Nanobody mutations against a Sphingomonas NIL domain-containing protein

The target is a NIL domain-containing protein from Sphingomonas, or possibly one domain of it: MTVRFHVAGVASPDLPLRVLNLLAVRSIAVDEARVERDGDTYRIGVAVSGLEEGVAELLLAKMGALVLVESASLG

The binder starts as this nanobody, with both chains numbered sequentially: QLQLVESGGGLVQAGGSMRLSCAASGFTFILSMGWHRQAPGKQRELVAKISDGYIYLDDSVKGRFTISRDNTKNTVYLQMNSLKVEDTAVYYCAAGELTYRYYRLYWGQGTQVTVSS

This is the structural model for those sequences.
């Protein structure tokens, strides 16, 4: 099952790296990652497959806990 | 109806103290609460954030500001001590709601803090 994360937050160089690191430290392979800047906001899309449903919710909570993240969603 | 009700704020002399409060209602689950501020002509910046077991304070306020949260009242507090003129800004409460599908910040109306020399 493919899960897509959409994250928006302050446009700092660190933000995309910290989002991807949440997956990397859990050895979760990323199928696709996109980073777009909209003024002072980064919008980050990450697609992963083979992710169990409870893990997706855990990752969403971890993304929301990141200092610079203002929103995150699945889907 | 989702609401964030801020209280506190106003005019204070440099070196003084002030306490801001923000009460949240209507939210299903609040993962984090925090305070942002915006000075005239500047972008809104994160001052402090508290989430489950984790506190962030911006370097410019460390040692002077304290954030705390009462989860039973869904209320966050910002204790501001040793205030400086550069702390003058509109302070916005923010609540990060978490569901199975999203995390999103909701914002209060803002309260003016003015620090006079």
């Amino acid at each position: 099952m493919t899960v897509r994360f959409h994250v928006a937050g302050v446009a700092s160089p660190d933000l995309p790296l910290r989002v991807l690191n949440l997956l990397a430290v859990r050895s979760i392979a990323v199928d696709e990652a996109r980073v777009e800047r909209d003024g002072d906001t980064y919008r980050i899309g990450v697609a992963v497959s083979g992710l169990e449903e409870g893990v997706a919710e855990l990752l969403l909570a971890k993304m929301g806990a990141l200092v610079l993240v203002e929103s995150a969603s699945l889907g | 109806q989702l609401q964030l009700v801020e209280s506190g704020g106003g005019l204070v002399q440099a070196g003084g103290s002030m306490r801001l409060s923000c009460a949240a209602s209507g939210f299903t689950f609040i993962l984090s609460m925090g305070w942002h501020r915006q000075a005239p002509g500047k972008q809104r910046e994160l001052v402090a954030k508290i989430s489950d077991g984790y506190i962030y304070l911006d370097d410019s306020v460390k040692g002077r500001f304290t954030i705390s949260r009462d989860n039973t009242k869904n209320t966050v507090y910002l204790q501001m001590n040793s205030l400086k003129v550069e702390d003058t800004a509109v302070y916005y409460c923010a609540a990060g709601e978490l569901t199975y599908r999203y995390y999103r910040l909701y914002w209060g109306q803002g309260t003016q803090v003015t620090v006079s020399s």

Every structure and binding outcome here comes from prediction rather than measurement.

1. The first candidate adds Lys49Val and Leu98Tyr to the starting binder, the initial reference. Lys49 in CDR2 hydrogen-bonds to the backbone of target Gly64 and Leu66, while Leu98 in CDR3 rests on target Leu60 and Ala61. With these mutations, binding is expected to fall far below the reference. No reliable pose emerges, so lost hydrogen bonds and a crowding tyrosine are only possible causes.

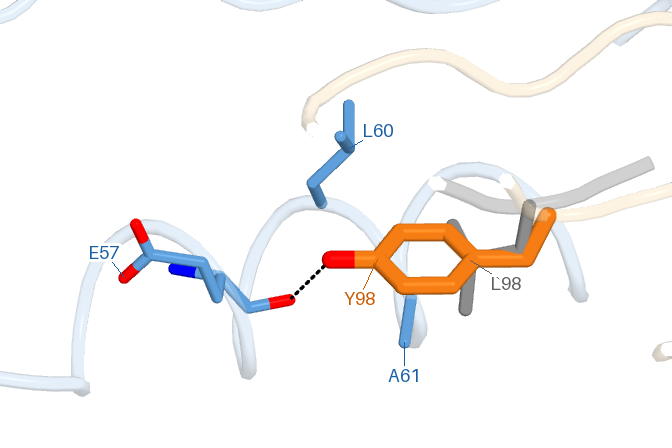
Leu98Tyr is shown with the old side chain gray, the new one orange, and target Glu57, Leu60 and Ala61 blue. In every panel, a dashed line is a polar contact in that particular model; only those that persist from model to model count as bonds in the text.

2. Leu31Ser comes with Tyr103Val. Leu31 in CDR1 touches the target helix at Ala61 and Gly64. Tyr103 in CDR3 covers target Gly64, Val69, Glu70 and Ser71, hydrogen-bonds to the Gly64 backbone, and pairs backbones with target Ala72. Put simply, this binder is predicted to stick far less tightly. Its placement is uncertain, but both smaller side chains would plausibly bury less surface.

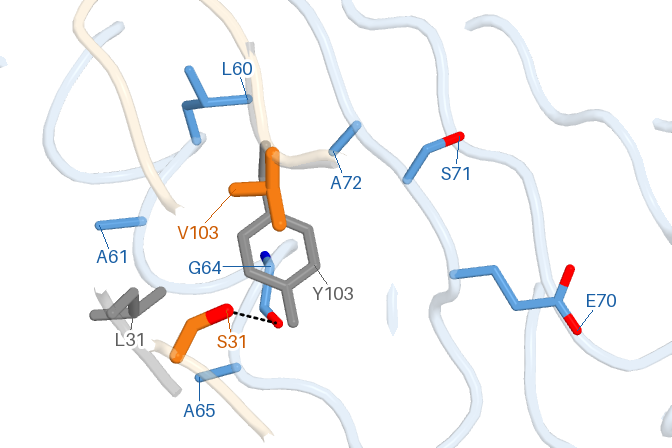
Tyr103Val and Leu31Ser appear with target Ala61, Gly64, Glu70 and Ala72.

3. Tyr54Glu and Leu98Asn alter residues lying against target Val67 and the target's Leu60 and Ala61, respectively. The change leaves predicted affinity about the same, and the reference stays. Glu54 still meets Val67 and Asn98 keeps Ala61, suggesting that neither position requires a large hydrophobic group.

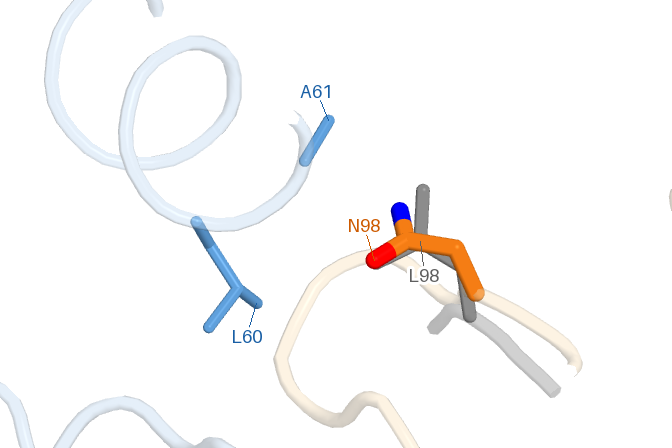
Leu98Asn is shown beside target Leu60 and Ala61.

4. Arg104Gln and Leu105Glu both lie in CDR3. Arg104 only grazes target Glu70 and Ser71, while Leu105 leans on Glu70 and pairs with its backbone. Against the target, this candidate is predicted to perform far better, and it becomes the reference. Gln104 remains peripheral, and Glu105 keeps the pairing despite the neighbouring like charge. Binder Arg44 gains a salt bridge to target Glu70, while binder Lys49 loses its original hydrogen bonds and Tyr54 leaves target Val67. The bridge may contribute, but neither mutation can be credited alone.

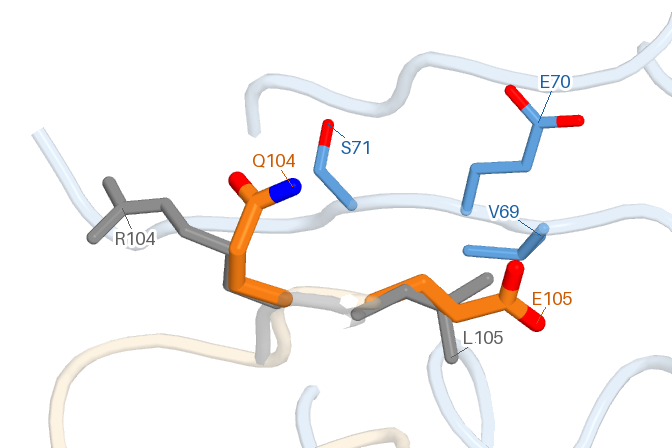
Leu105Glu and Arg104Gln appear with target Val69, Glu70 and Ser71.

5. Tyr56Trp changes a CDR2 residue resting on target Val67, and Leu98Ile changes the leucine beside the target helix. Once both are included, binding is expected to decrease relative to the reference. Trp56 retains Val67, Ile98 touches target Leu60, and binder Leu46 and Lys49 gain contacts. These contacts do not explain the decline.

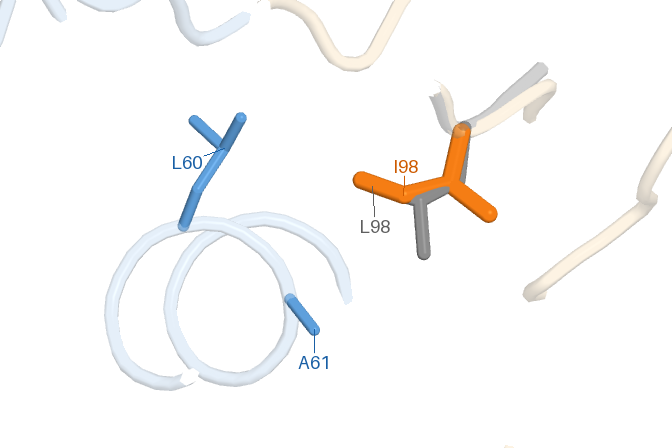
Leu98Ile is shown beside target Leu60 and Ala61.

6. Tyr100Gly accompanies Tyr103Asn. Tyr100 brushes target Glu57, Leu60 and Leu74, whereas Tyr103 spans the target's helix and strand, from Gly64 to Ser71. In short, the binder is predicted to hold far less tightly. It has no dependable pose; losing the ring at 103 may matter, and glycine may also loosen the loop.

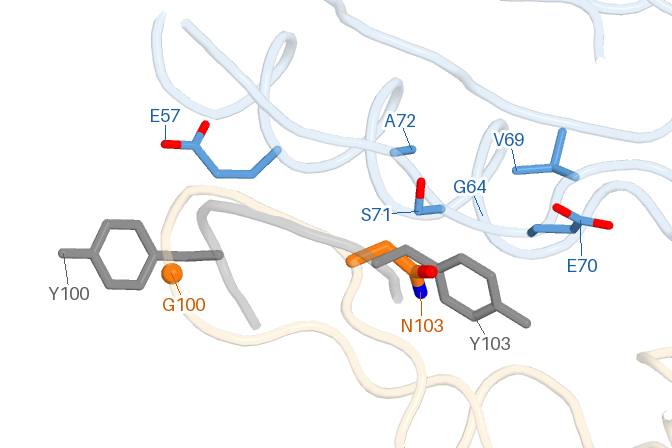
Tyr103Asn and Tyr100Gly appear with target Glu57, Gly64 and Val69 through Ala72.

7. Lys49Tyr is paired with Arg101Tyr. In this reference, Lys49 hydrogen-bonds to the backbone of target Val67, and Arg101 uses both backbone and side chain to bond to that of target Leu74. The change sharply reduces computed affinity. The complex cannot be placed with confidence, but rigid rings may be poor substitutes for flexible donors reaching toward backbone oxygens.

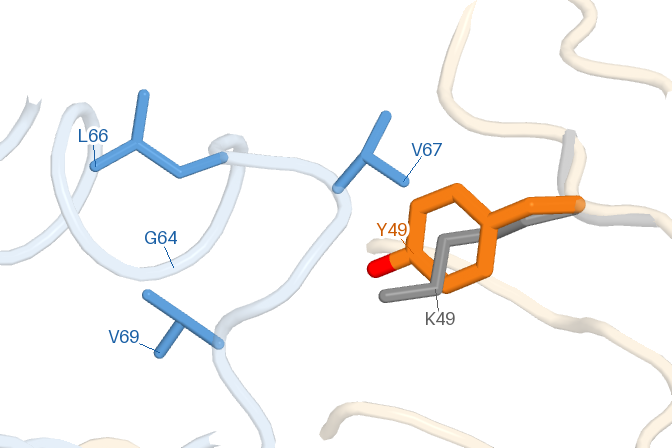
Lys49Tyr is laid onto the earlier design's pose near target Gly64, Leu66, Val67 and Val69.

8. Arg101Trp and Gln104Arg replace the arginine bonded to target Leu74 and the glutamine skimming target Glu70 and Ser71. This candidate is predicted to perform far worse than the reference. Trp101 keeps the backbone pairing but lacks the side-chain bond, Arg104 makes little contact, and binder Gln43 stops resting on target Asp40. Together with candidate 4, this hints that arginine is unfavorable at 104, though tryptophan could also be responsible.

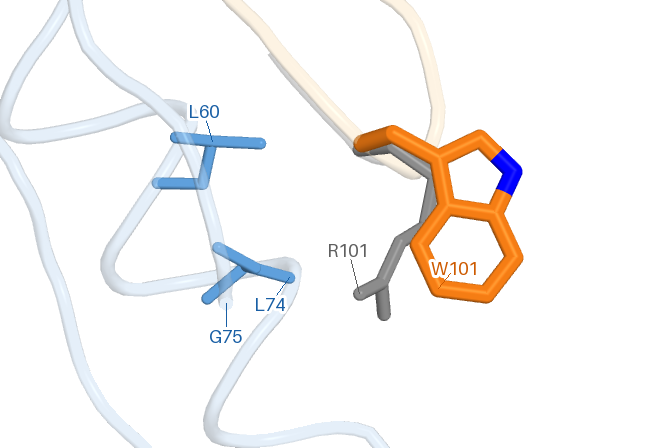
Arg101Trp is shown beside target Leu60, Leu74 and Gly75.

9. Arg101Asn and Tyr103Trp change residues paired with the target strand at Leu74 and Ala72, respectively. With both in place, binding is expected to drop far below the reference. No trustworthy pose results. Asparagine may be too short to replace arginine, or tryptophan too bulky for the tyrosine's site over target Gly64.

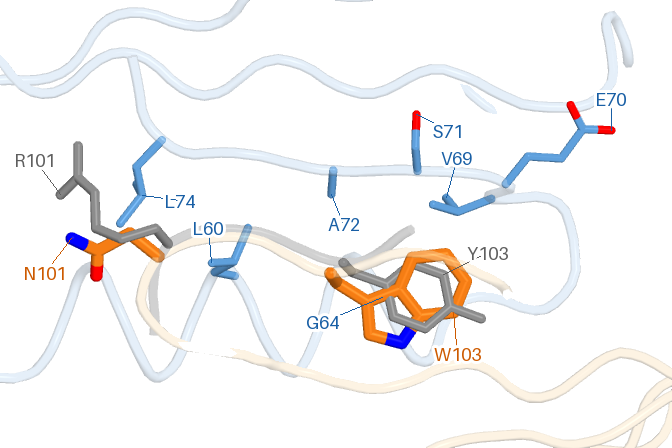
Tyr103Trp and Arg101Asn appear with target Gly64, Val69 through Ala72, and Leu74.

10. Tyr103His comes with Glu105Lys. Tyr103 lies across target Gly64 and the adjacent strand, where Glu105 pairs with target Glu70. Simply put, the modelled binder sticks far less tightly. Its contacts are unresolved. Histidine's smaller, more polar ring may cover the site poorly, although the charge reversal cannot be separated from it.

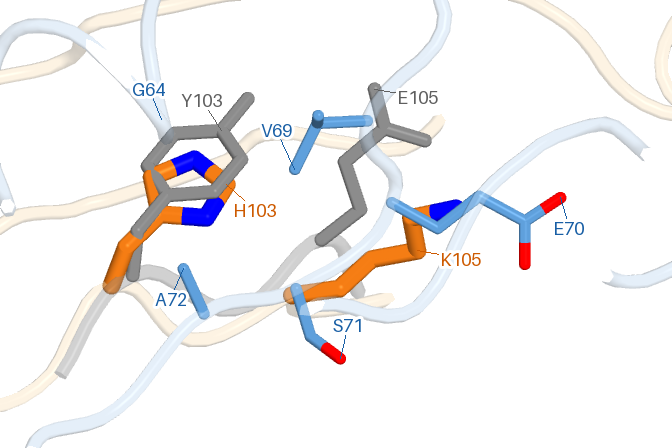
Tyr103His and Glu105Lys appear with target Gly64 and Val69 through Ala72.

11. Leu31Asn and Tyr103Trp alter residues that share target Gly64, with Leu31 also touching target Ala65. The change greatly lowers predicted affinity. Again the pose is uncertain. Tryptophan has now fared badly with different partners, suggesting a tight shape requirement at 103, though a polar residue at 31 may add a cost.

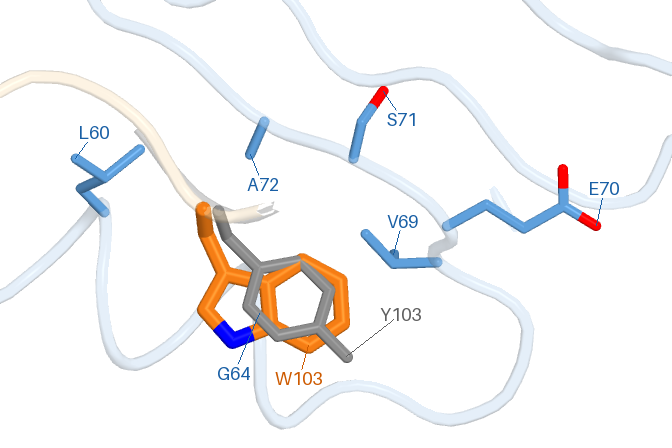
Tyr103Trp is shown among target Leu60, Gly64 and Val69 through Ala72.

12. Ser51Gly and Tyr56Arg both fall in CDR2, where Ser51 just reaches target Ala65 and Tyr56 sits against target Val67. Against the target, the candidate is predicted to fare far worse than the reference. Gly51 has no lasting contact, Arg56 still meets Val67, and binder Lys49 shifts its bonding to target Gly64 and Leu66. A charge may suit this nonpolar patch poorly, or glycine may make the loop too mobile.

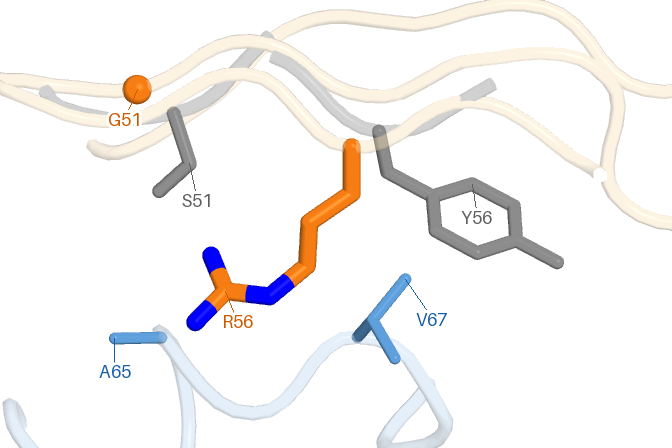
Tyr56Arg and Ser51Gly appear with target Ala65 and Val67.

13. Lys49Ile and Gln104Tyr replace the lysine bonded to target Val67 and the glutamine at the edge of target Glu70 and Ser71. For this candidate, binding is expected to decrease steeply. No convincing arrangement is found. Isoleucine's side chain cannot donate a hydrogen bond, which is one plausible cause, and added bulk at 104 is another.

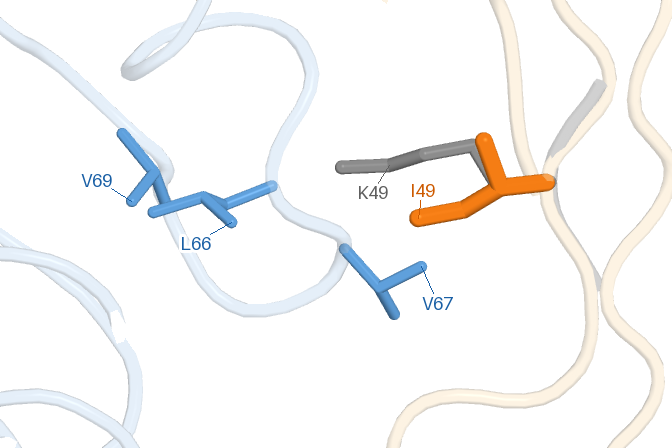
Lys49Ile is laid onto the earlier design's pose near target Leu66, Val67 and Val69.

14. Tyr102Val and Glu105Leu change residues lying on target Ser73 and Glu70, respectively. Put simply, the binder is predicted to stick about as before, so the reference stays. Val102 makes only glancing contacts, and Leu105 preserves the backbone pairing. Binder Arg44 loses its salt bridge, while binder Leu31 and Leu46 gain packing that may compensate. Neither Glu105 nor the bridge appears essential.

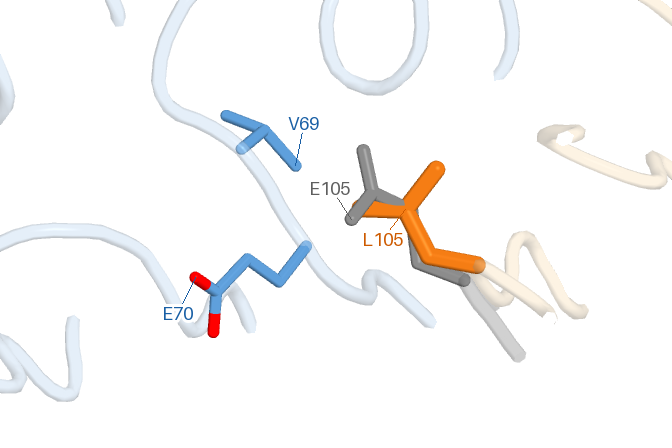
Glu105Leu is shown beside target Val69 and Glu70.

15. Lys49Ile and Glu105Arg alter residues bonded to the target backbone at Val67 and Glu70, respectively. The change greatly decreases modelled affinity. Arg105 adds hydrogen bonds to the backbone of target Leu66, Val67 and Val69, but Ile49 scarcely reaches Val67, binder Leu31 leaves target Gly64, and binder Arg44 loses its bridge. A donor at 105 apparently does not make up for these losses.

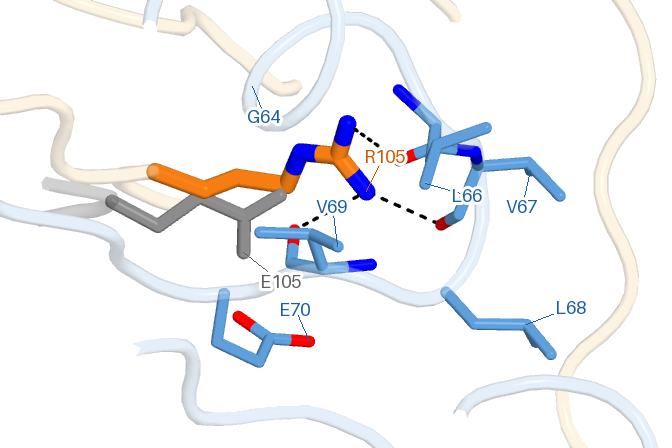
Glu105Arg is shown with target Gly64 and Leu66 through Glu70.

16. Tyr100Arg accompanies Tyr102Ile. Tyr100 lightly touches target Glu57, Leu60 and Leu74, and Tyr102 rests on target Ser73. The candidate is predicted to perform better than the reference and replaces it. Arg100 settles against Glu57, Ile102 makes only faint contacts, and binder Leu46 gains target Val67, although binder Arg101 loses its side-chain bond. Attraction between arginine and glutamate is a plausible reason, but the mutations are not tested separately.

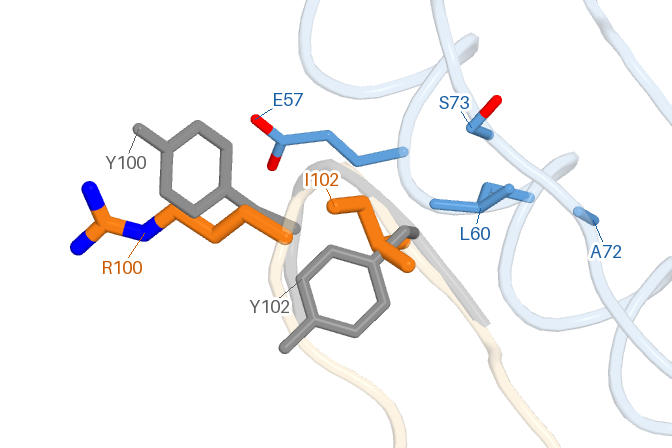
Tyr100Arg and Tyr102Ile appear with target Glu57, Leu60, Ala72 and Ser73.

17. Lys49Thr comes with Glu105Lys. Lys49 now lies against target Val67 and bonds to the target backbone there and at Leu66, while Glu105 pairs with target Glu70. Once both mutations are made, binding is expected to decrease. Lys105 reaches the backbone of target Val67 and Val69, but Thr49 has no stable contact, and binder Gln43 and Tyr56 lose theirs. As in candidate 15, the positive donor seems better placed at 49.

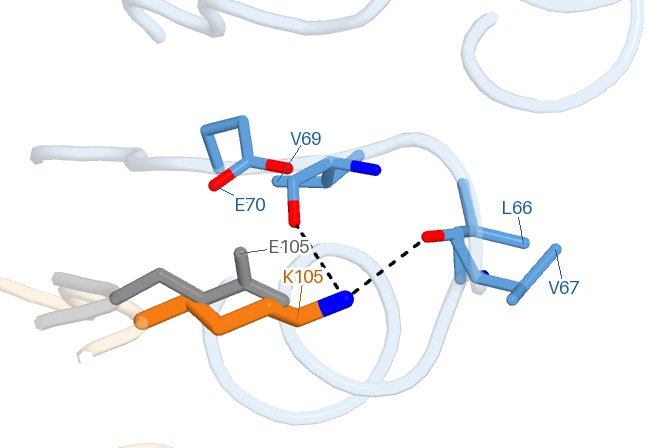
Glu105Lys is shown with target Leu66, Val67, Val69 and Glu70.

18. Ser51Ile and Ile102Leu change residues with marginal contacts, Ser51 to target Ala65 and Ile102 to target Leu60, Ala72 and Ser73. In short, this binder is predicted to stick more tightly, and it becomes the reference. Ile51 fits against target Ala65 and Val67, while Leu102 remains as peripheral as its predecessor. Added nonpolar packing at 51 is a reasonable explanation, though its effect is not isolated.

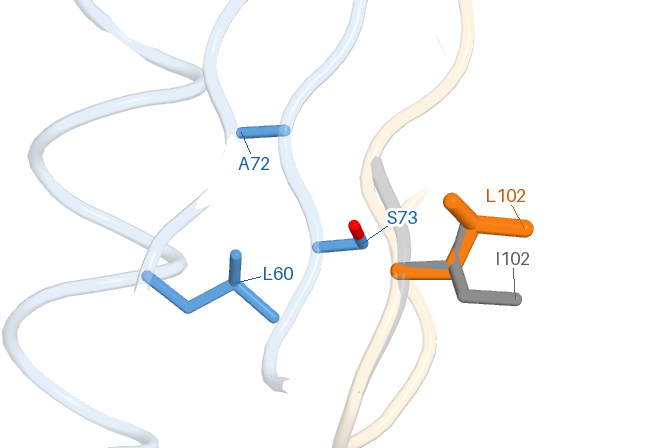
Ile102Leu is shown beside target Leu60, Ala72 and Ser73.

Candidate 18 is the best design overall, with a confidently modelled interface and far better predicted binding than the start. It carries Ser51Ile, Tyr100Arg, Tyr102Leu, Arg104Gln and Leu105Glu.

Its sequence is: QLQLVESGGGLVQAGGSMRLSCAASGFTFILSMGWHRQAPGKQRELVAKIIDGYIYLDDSVKGRFTISRDNTKNTVYLQMNSLKVEDTAVYYCAAGELTRRLYQEYWGQGTQVTVSS

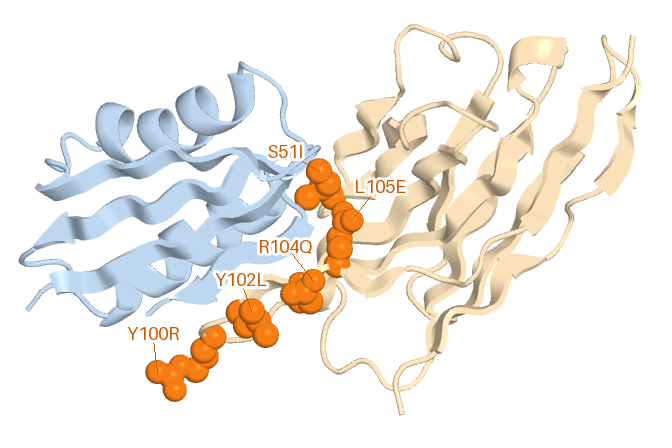
The whole final complex shows the target in pale blue, the binder in pale orange, and side chains that differ from the start as orange spheres.

The predictions favor a CDR3 whose backbone at 101, 103 and 105 pairs with target Leu74, Ala72 and Glu70. They favor keeping binder Tyr103 across the target's helix and strand, Arg101 beside target Leu74, and Lys49 as a donor to the target loop around Val67. Every candidate replacing one of these fares worse, though always alongside a second mutation.

Around that core, the predictions favor nonpolar cover for target Gly64, Ala65 and Val67, supplied by binder Leu31, Leu46, Ile51 and Tyr56. They also lean toward arginine at 100 facing target Glu57, and glutamine at 104. Binder position 102 accepts aliphatic side chains, and 105 accepts glutamate or leucine. The paired results argue against glycine at 51 or 100, small polar residues at 31, tryptophan or arginine at 56, and positive charge at 104 or 105, even where it adds hydrogen bonds.